# A nanobody against a DUF1292 domain-containing protein

The starting design is a 112-residue nanobody that meets its target, a DUF1292 domain-containing protein, largely through aromatic side chains.

Target: MDPFNIKTGFGEHEVTLTILPHENGYYKVIYFGGVLGAVRYENDTDLWEVVPPEEVEAGDLPLYQDDLSGDRLKIVLDEETVDEIGEEIEQMINQK

Starting nanobody: EVQLVESGGGLVQAGGSLRLSCVASGIDIDDHQMAWYRQPPGNERDWVATIFGDDPDYADSVKGRFTVSRDNAKNTLYLQMNSLEPEDTATYYCWDFNEPIWGQGTLVTVSS

A model of the two together, with the target as the first chain:
Amino acid sequence: MDPFNIKTGFGEHEVTLTILPHENGYYKVIYFGGVLGAVRYENDTDLWEVVPPEEVEAGDLPLYQDDLSGDRLKIVLDEETVDEIGEEIEQMINQK
Amino acid sequence: EVQLVESGGGLVQAGGSLRLSCVASGIDIDDHQMAWYRQPPGNERDWVATIFGDDPDYADSVKGRFTVSRDNAKNTLYLQMNSLEPEDTATYYCWDFNEPIWGQGTLVTVSS
């Protein structure tokens, strides 16, 4: 599966995230070239959830490092953010 | 066999310029999302720039000084580095998000 970009809102801001699909069925979330984490649709809960870090292979790309200048929007994979990311992923997967 | 081979690194004085190349073989990088990362001595690998289609994006520390581009006919990704600073000293790696592999890297040393 090819990577793709999504745009998602955080308050009055919009950011672009790069989504890297993994063959194990989760999606790595890349922000400015670093791994914020991964998300997966969970059939048991019918929700998009954060993949536990121990299940995510973290060796190939660096982890995301906060911007020292403070100008870049800080992104945290909380429940609301993961829901929005999941919706954007679903829209991209279902495009024809 | 899939390979990415970086070249063009070297020793350069601050304020100078270099152009790095990353030649791909065993894959076709047309339409791939490609990136440059760098690893300063004794530090972790940092993101430098990404190109997706015609849409480049850059780390804040290099924006305005570095330009990522590609030549699909040559199956090659480039990084033009201008106004180099000693803090740019690192081994530079290219990365293919569509075929997750690392190249061997090319060393850039910027002297003051």

Numbering runs sequentially along each chain, not by an antibody convention. The structures and the changes in binding described here are all predictions, with nothing measured.

From the nanobody's framework, Y37 hydrogen-bonds to the backbone of target G33 and rests against G33, L61 and P62, while W47 covers target F32 and G33. Framework W102 and CDR3 W95 both lie on target D60 and L61. F97, also in CDR3, touches target P3 and L61, and F52 in CDR2 meets target N5. The nanobody's own D60 sits near a like charge, target D67. Mutations are always in the nanobody, and each mutant is built from the best design so far.

Mutant 1. The F97D mutant is predicted to bind far more weakly than the starting design. The phenylalanine lay against target P3 and L61, and with aspartate the complex cannot be modelled reliably. A short, charged side chain probably pays to shed its water and gets little back from these nonpolar neighbours.

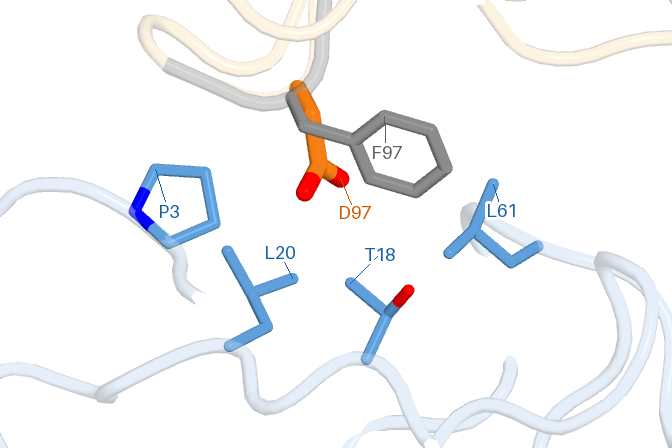
F97D overlaid on the earlier pose near target P3, T18, L20 and L61, with the old side chain gray, the new one orange and target residues blue. Here and below, any dashes link polar atoms that lie close in one sampled model; the discussion ignores those that don't recur across predictions.

Mutant 2. Modelling F52K with F97Y suggests much poorer binding. The two phenylalanines touched target N5 and the P3/L61 pair respectively, and the mutant finds no convincing placement. Tyrosine keeps the ring and adds only a hydroxyl, but its effect cannot be separated from that of the new charge in CDR2.

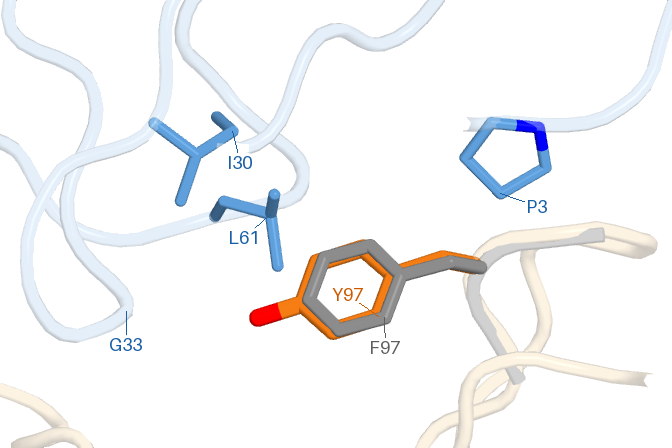
F97Y overlaid on the earlier pose near target P3, I30, G33 and L61.

Mutant 3. Against the starting design, W95N ranks far lower for predicted binding. The indole spanned target D60 and L61, and no dependable pose survives its removal. Asparagine is plausibly too short to engage that loop.

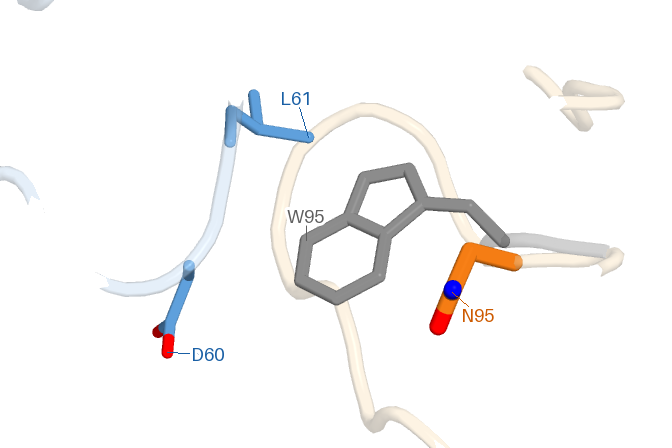
W95N overlaid on the earlier pose near target D60 and L61.

Mutant 4. With F97N and N98D, the predicted interaction loses much of its strength. There is no trustworthy pose to inspect, but the pair removes the ring from target P3 and L61 and puts an acid where N98 grazed target D2 and P3. Lost packing and charge repulsion could both contribute.

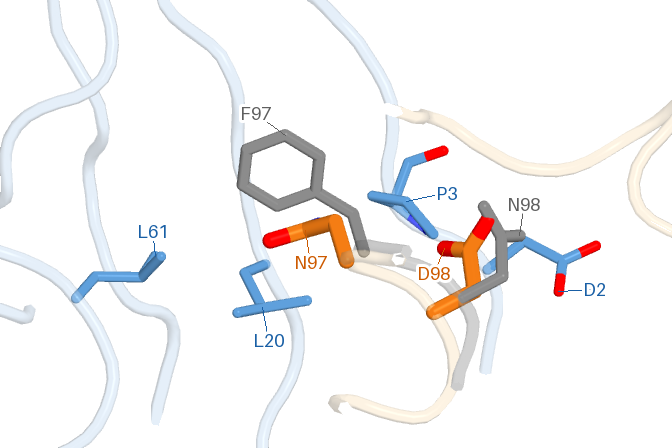
F97N and N98D overlaid on the earlier pose near target D2, P3, L20 and L61.

Mutant 5. The calculation for F52E with Y58G points to much poorer binding, again with the placement uncertain. These CDR2 rings lay against target N5 and brushed target F32, respectively. Glutamate adds charge to a generally acidic target, and glycine may loosen the loop, so either could be responsible.

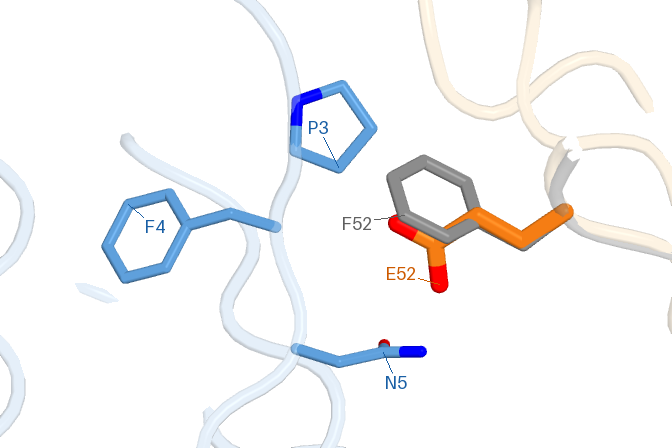
F52E overlaid on the earlier pose near target P3, F4 and N5.

Mutant 6. Q33T with D57W ranks about level with the starting design in predicted binding. In CDR1, Q33 skimmed target P3, N5 and T18, whereas threonine only grazes N5. In CDR2, position 57 exchanges a faint contact with target F32 for packing against T16, and nanobody F97 also reaches target L20. The added contacts bring no net benefit, so the starting design stays.

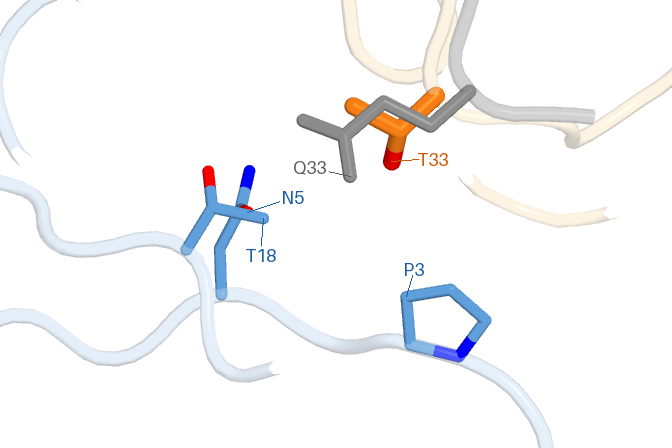
Q33T beside target P3, N5 and T18.

Mutant 7. The mutant carrying Q33L and D57E gains predicted strength over the starting design. Leucine turns glutamine's glancing contacts into real packing against target P3, F4 and T18. Glutamate, one methylene longer than the aspartate that brushed target F32, forms a salt bridge with target K7 and both hydrogen-bonds to and rests on T16. Nanobody F52 loosens its hold on target N5. Either mutation could explain the gain, and both are carried forward in the best design so far.

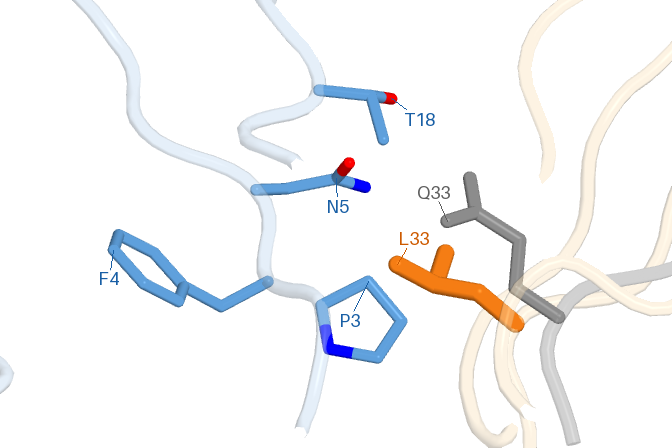
Q33L beside target P3, F4, N5 and T18.

Mutant 8. Modelling P100E suggests better binding, and this CDR3 mutation is kept too. Proline hardly reached target D60, while glutamate lies against target L20. No salt bridge appears, so the benefit may come from the side chain's aliphatic stem, or from freeing the backbone of proline's constraint.

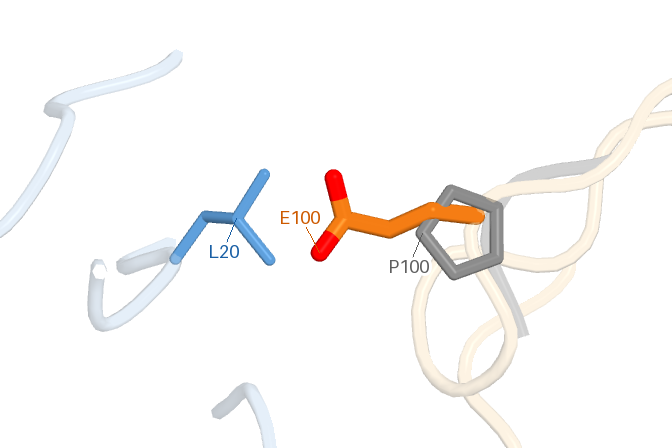
P100E beside target L20.

Mutant 9. Compared with the best design so far, L33F with Y58L ranks lower for predicted binding. The ring keeps leucine's contacts with target P3 and F4 and adds N5 and T18, while position 58 still only brushes target F32. However, nanobody E57 loses its hydrogen bond to target T16, and F97 comes away from target P3 and T18. The larger residue at 33 may be crowding its neighbours, though Y58L could share the cost.

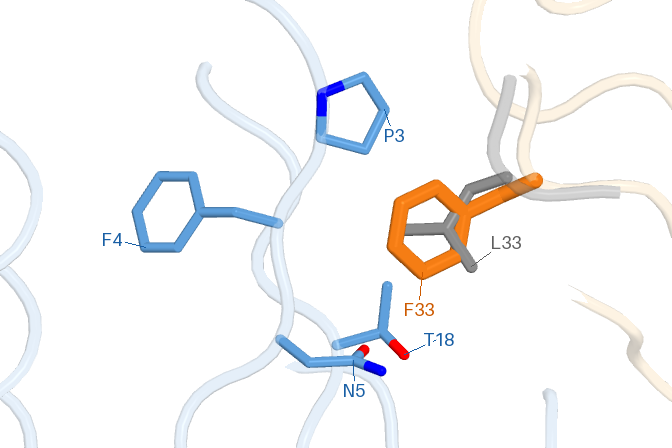
L33F beside target P3, F4, N5 and T18.

Mutant 10. With W95R and N98S, the predicted interaction keeps about the same strength. Arginine replaces tryptophan's packing against target D60 and L61 with a salt bridge to D60, and serine only skims target D2 and P3, where asparagine rested on P3. Elsewhere, nanobody F52 settles against target F4 and N5 and D55 pairs with target K7, while Y37 leaves target L61 and E100 leaves L20. Unlike asparagine at 95, arginine seems to have the reach and charge to compensate. Neither mutation is adopted.

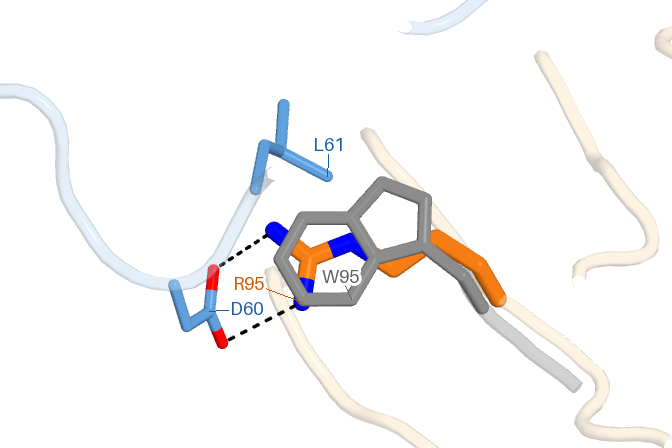
W95R beside target D60 and L61.

Mutant 11. The calculation for L33D with F52N indicates much poorer binding. Aspartate gives up leucine's packing against target P3 and F4 for a hydrogen bond to N5. N52 sits closer against N5 than the phenylalanine did, but nanobody E57 loses its hydrogen bond to target T16. The new polar contacts appear to be a poor exchange for nonpolar coverage.

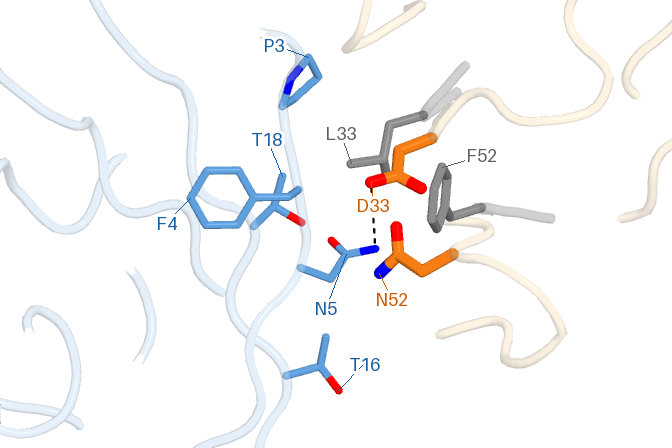
L33D and F52N beside target P3, F4, N5, T16 and T18.

Mutant 12. F97I with N98D ranks far below the best design so far in predicted binding. In that design, F97 spans target P3, T18, I30 and L61, and isoleucine retains only P3. D98 still rests on P3 as asparagine did, but brings its charge close to target D2, and nanobody E100 slips off target L20. Being hydrophobic may not suffice at 97, although the repulsion confounds the comparison.

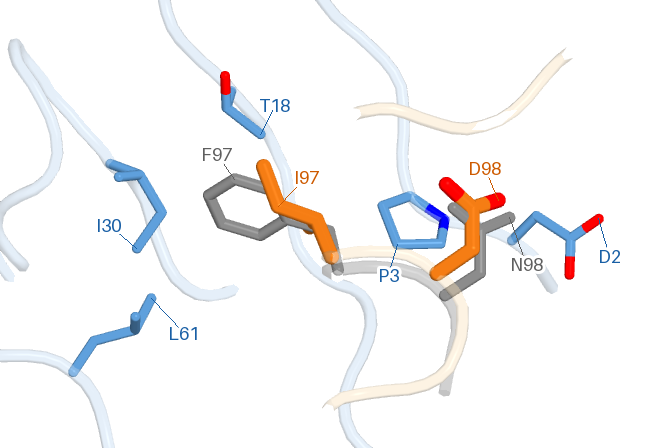
F97I and N98D beside target D2, P3, T18, I30 and L61.

Mutant 13. The E57L and F97N mutant is predicted to interact far more weakly. Leucine cannot make glutamate's hydrogen bond to target T16 and finds no lasting contact. Asparagine keeps target P3 but leaves T18, I30 and L61. Two separate parts of the interface suffer at once.

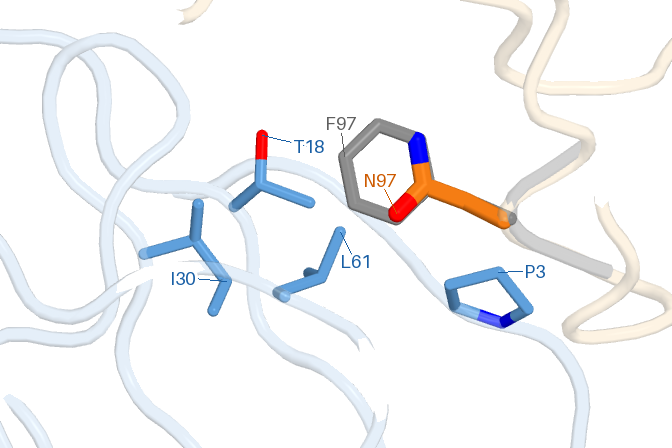
F97N beside target P3, T18, I30 and L61.

Mutant 14. Modelling F97N with E100Q suggests much poorer binding and yields no reliable pose. Glutamine is about the size of the glutamate that lay on target L20, so losing the ring from target P3, T18, I30 and L61 is the likelier cause, though neither mutation is tested alone.

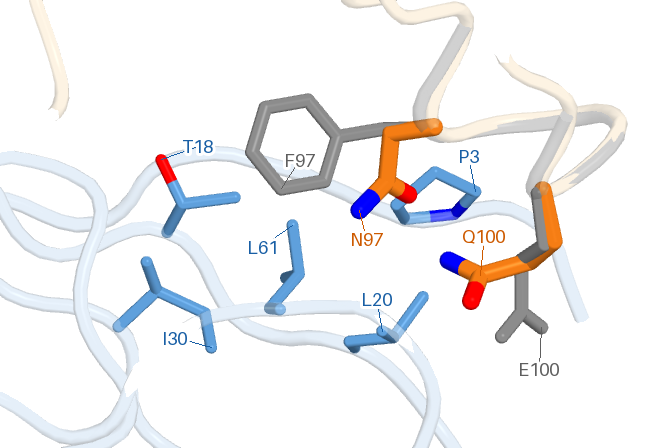
F97N and E100Q overlaid on the earlier pose near target P3, T18, L20, I30 and L61.

Mutant 15. N98H ranks about equally with the best design so far for predicted binding. Histidine keeps asparagine's contact with target P3 and extends it to D2. The position seems to accept a larger side chain without profiting from it, and N98 stays.

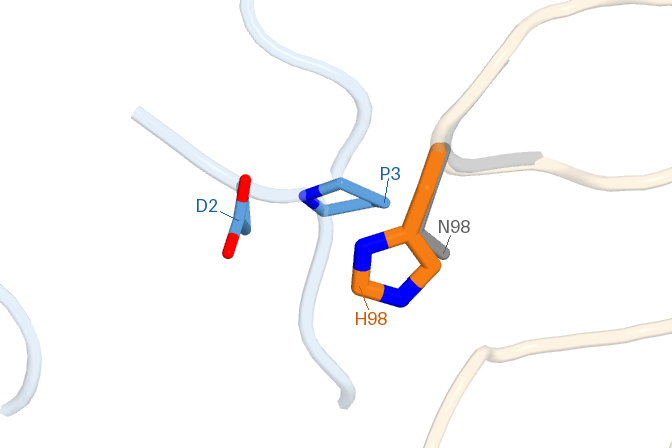
N98H beside target D2 and P3.

Mutant 16. With E57D and F97W, the predicted interaction weakens greatly. The shorter acid loses its hydrogen bond to target T16 and only grazes it. Tryptophan touches the same target residues as phenylalanine, P3, T18, I30 and L61, but nanobody W95 comes away from target D60. Too little reach at 57, too much bulk at 97, or both could account for the drop.

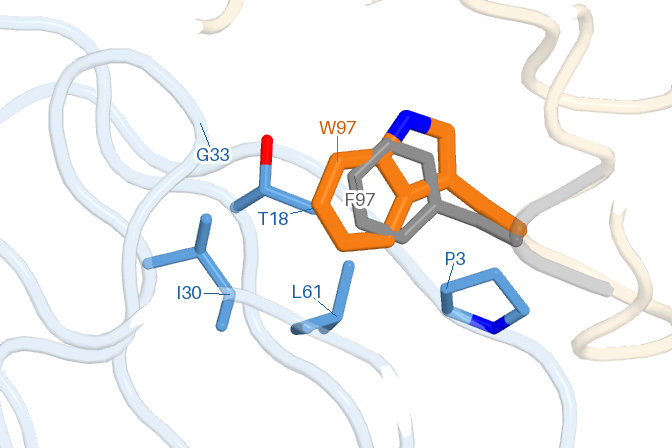
F97W beside target P3, T18, I30, G33 and L61.

Mutant 17. The calculation for D28T with F52H points to better binding, and both mutations are kept. Position 28 in CDR1 makes no persistent target contact before or after. Histidine lightly touches target P3, F4 and N5, where phenylalanine only brushed N5. These contacts do not explain the gain, though removing an acid may ease long-range repulsion from the acidic target.

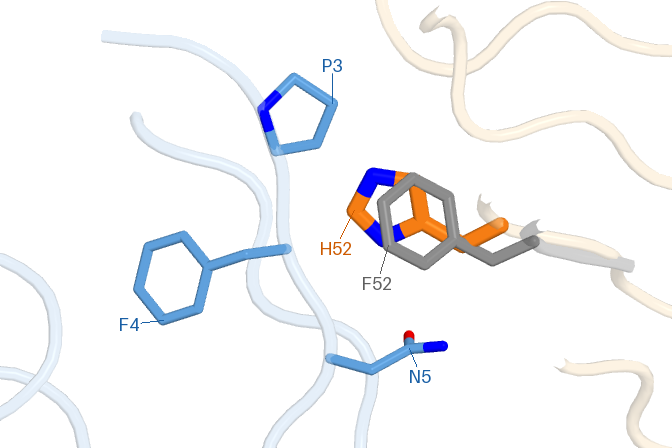
F52H beside target P3, F4 and N5.

The best design overall carries D28T, Q33L, F52H, D57E and P100E. It is predicted to bind far better than the starting design, with moderate confidence in the modelled interface.

Final nanobody: EVQLVESGGGLVQAGGSLRLSCVASGITIDDHLMAWYRQPPGNERDWVATIHGDDPEYADSVKGRFTVSRDNAKNTLYLQMNSLEPEDTATYYCWDFNEEIWGQGTLVTVSS

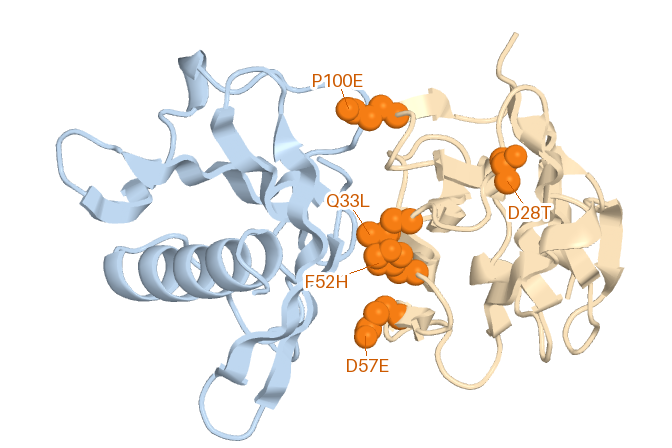
The final complex, with the target pale blue, the nanobody pale orange and side chains that differ from the start as orange spheres.

Against this target, the predictions favor a largely aromatic core. Nanobody Y37, W47 and W102, which are never varied, cover the target loops around F32 and G33 and from D60 to P62. Phenylalanine at 97 bridges target P3, T18, I30 and L61, and every mutant replacing it fares far worse, although only aspartate is tested alone. Position 95 appears to need a long side chain that engages target D60, either tryptophan or, alongside N98S, arginine.

Around that core, the predictions favor leucine at 33 against target P3, F4 and T18, glutamate at 57 reaching target K7 and T16, and glutamate at 100 against target L20. Histidine at 52 and threonine at 28 are supported only as a pair. The things to avoid are small polar residues at 95 or 97 and, on the evidence of double mutants, aspartate or extra bulk at 33, a charge at 52, and an acid at 98 beside target D2. Extra contacts seem to help only when they leave the neighbouring ones intact.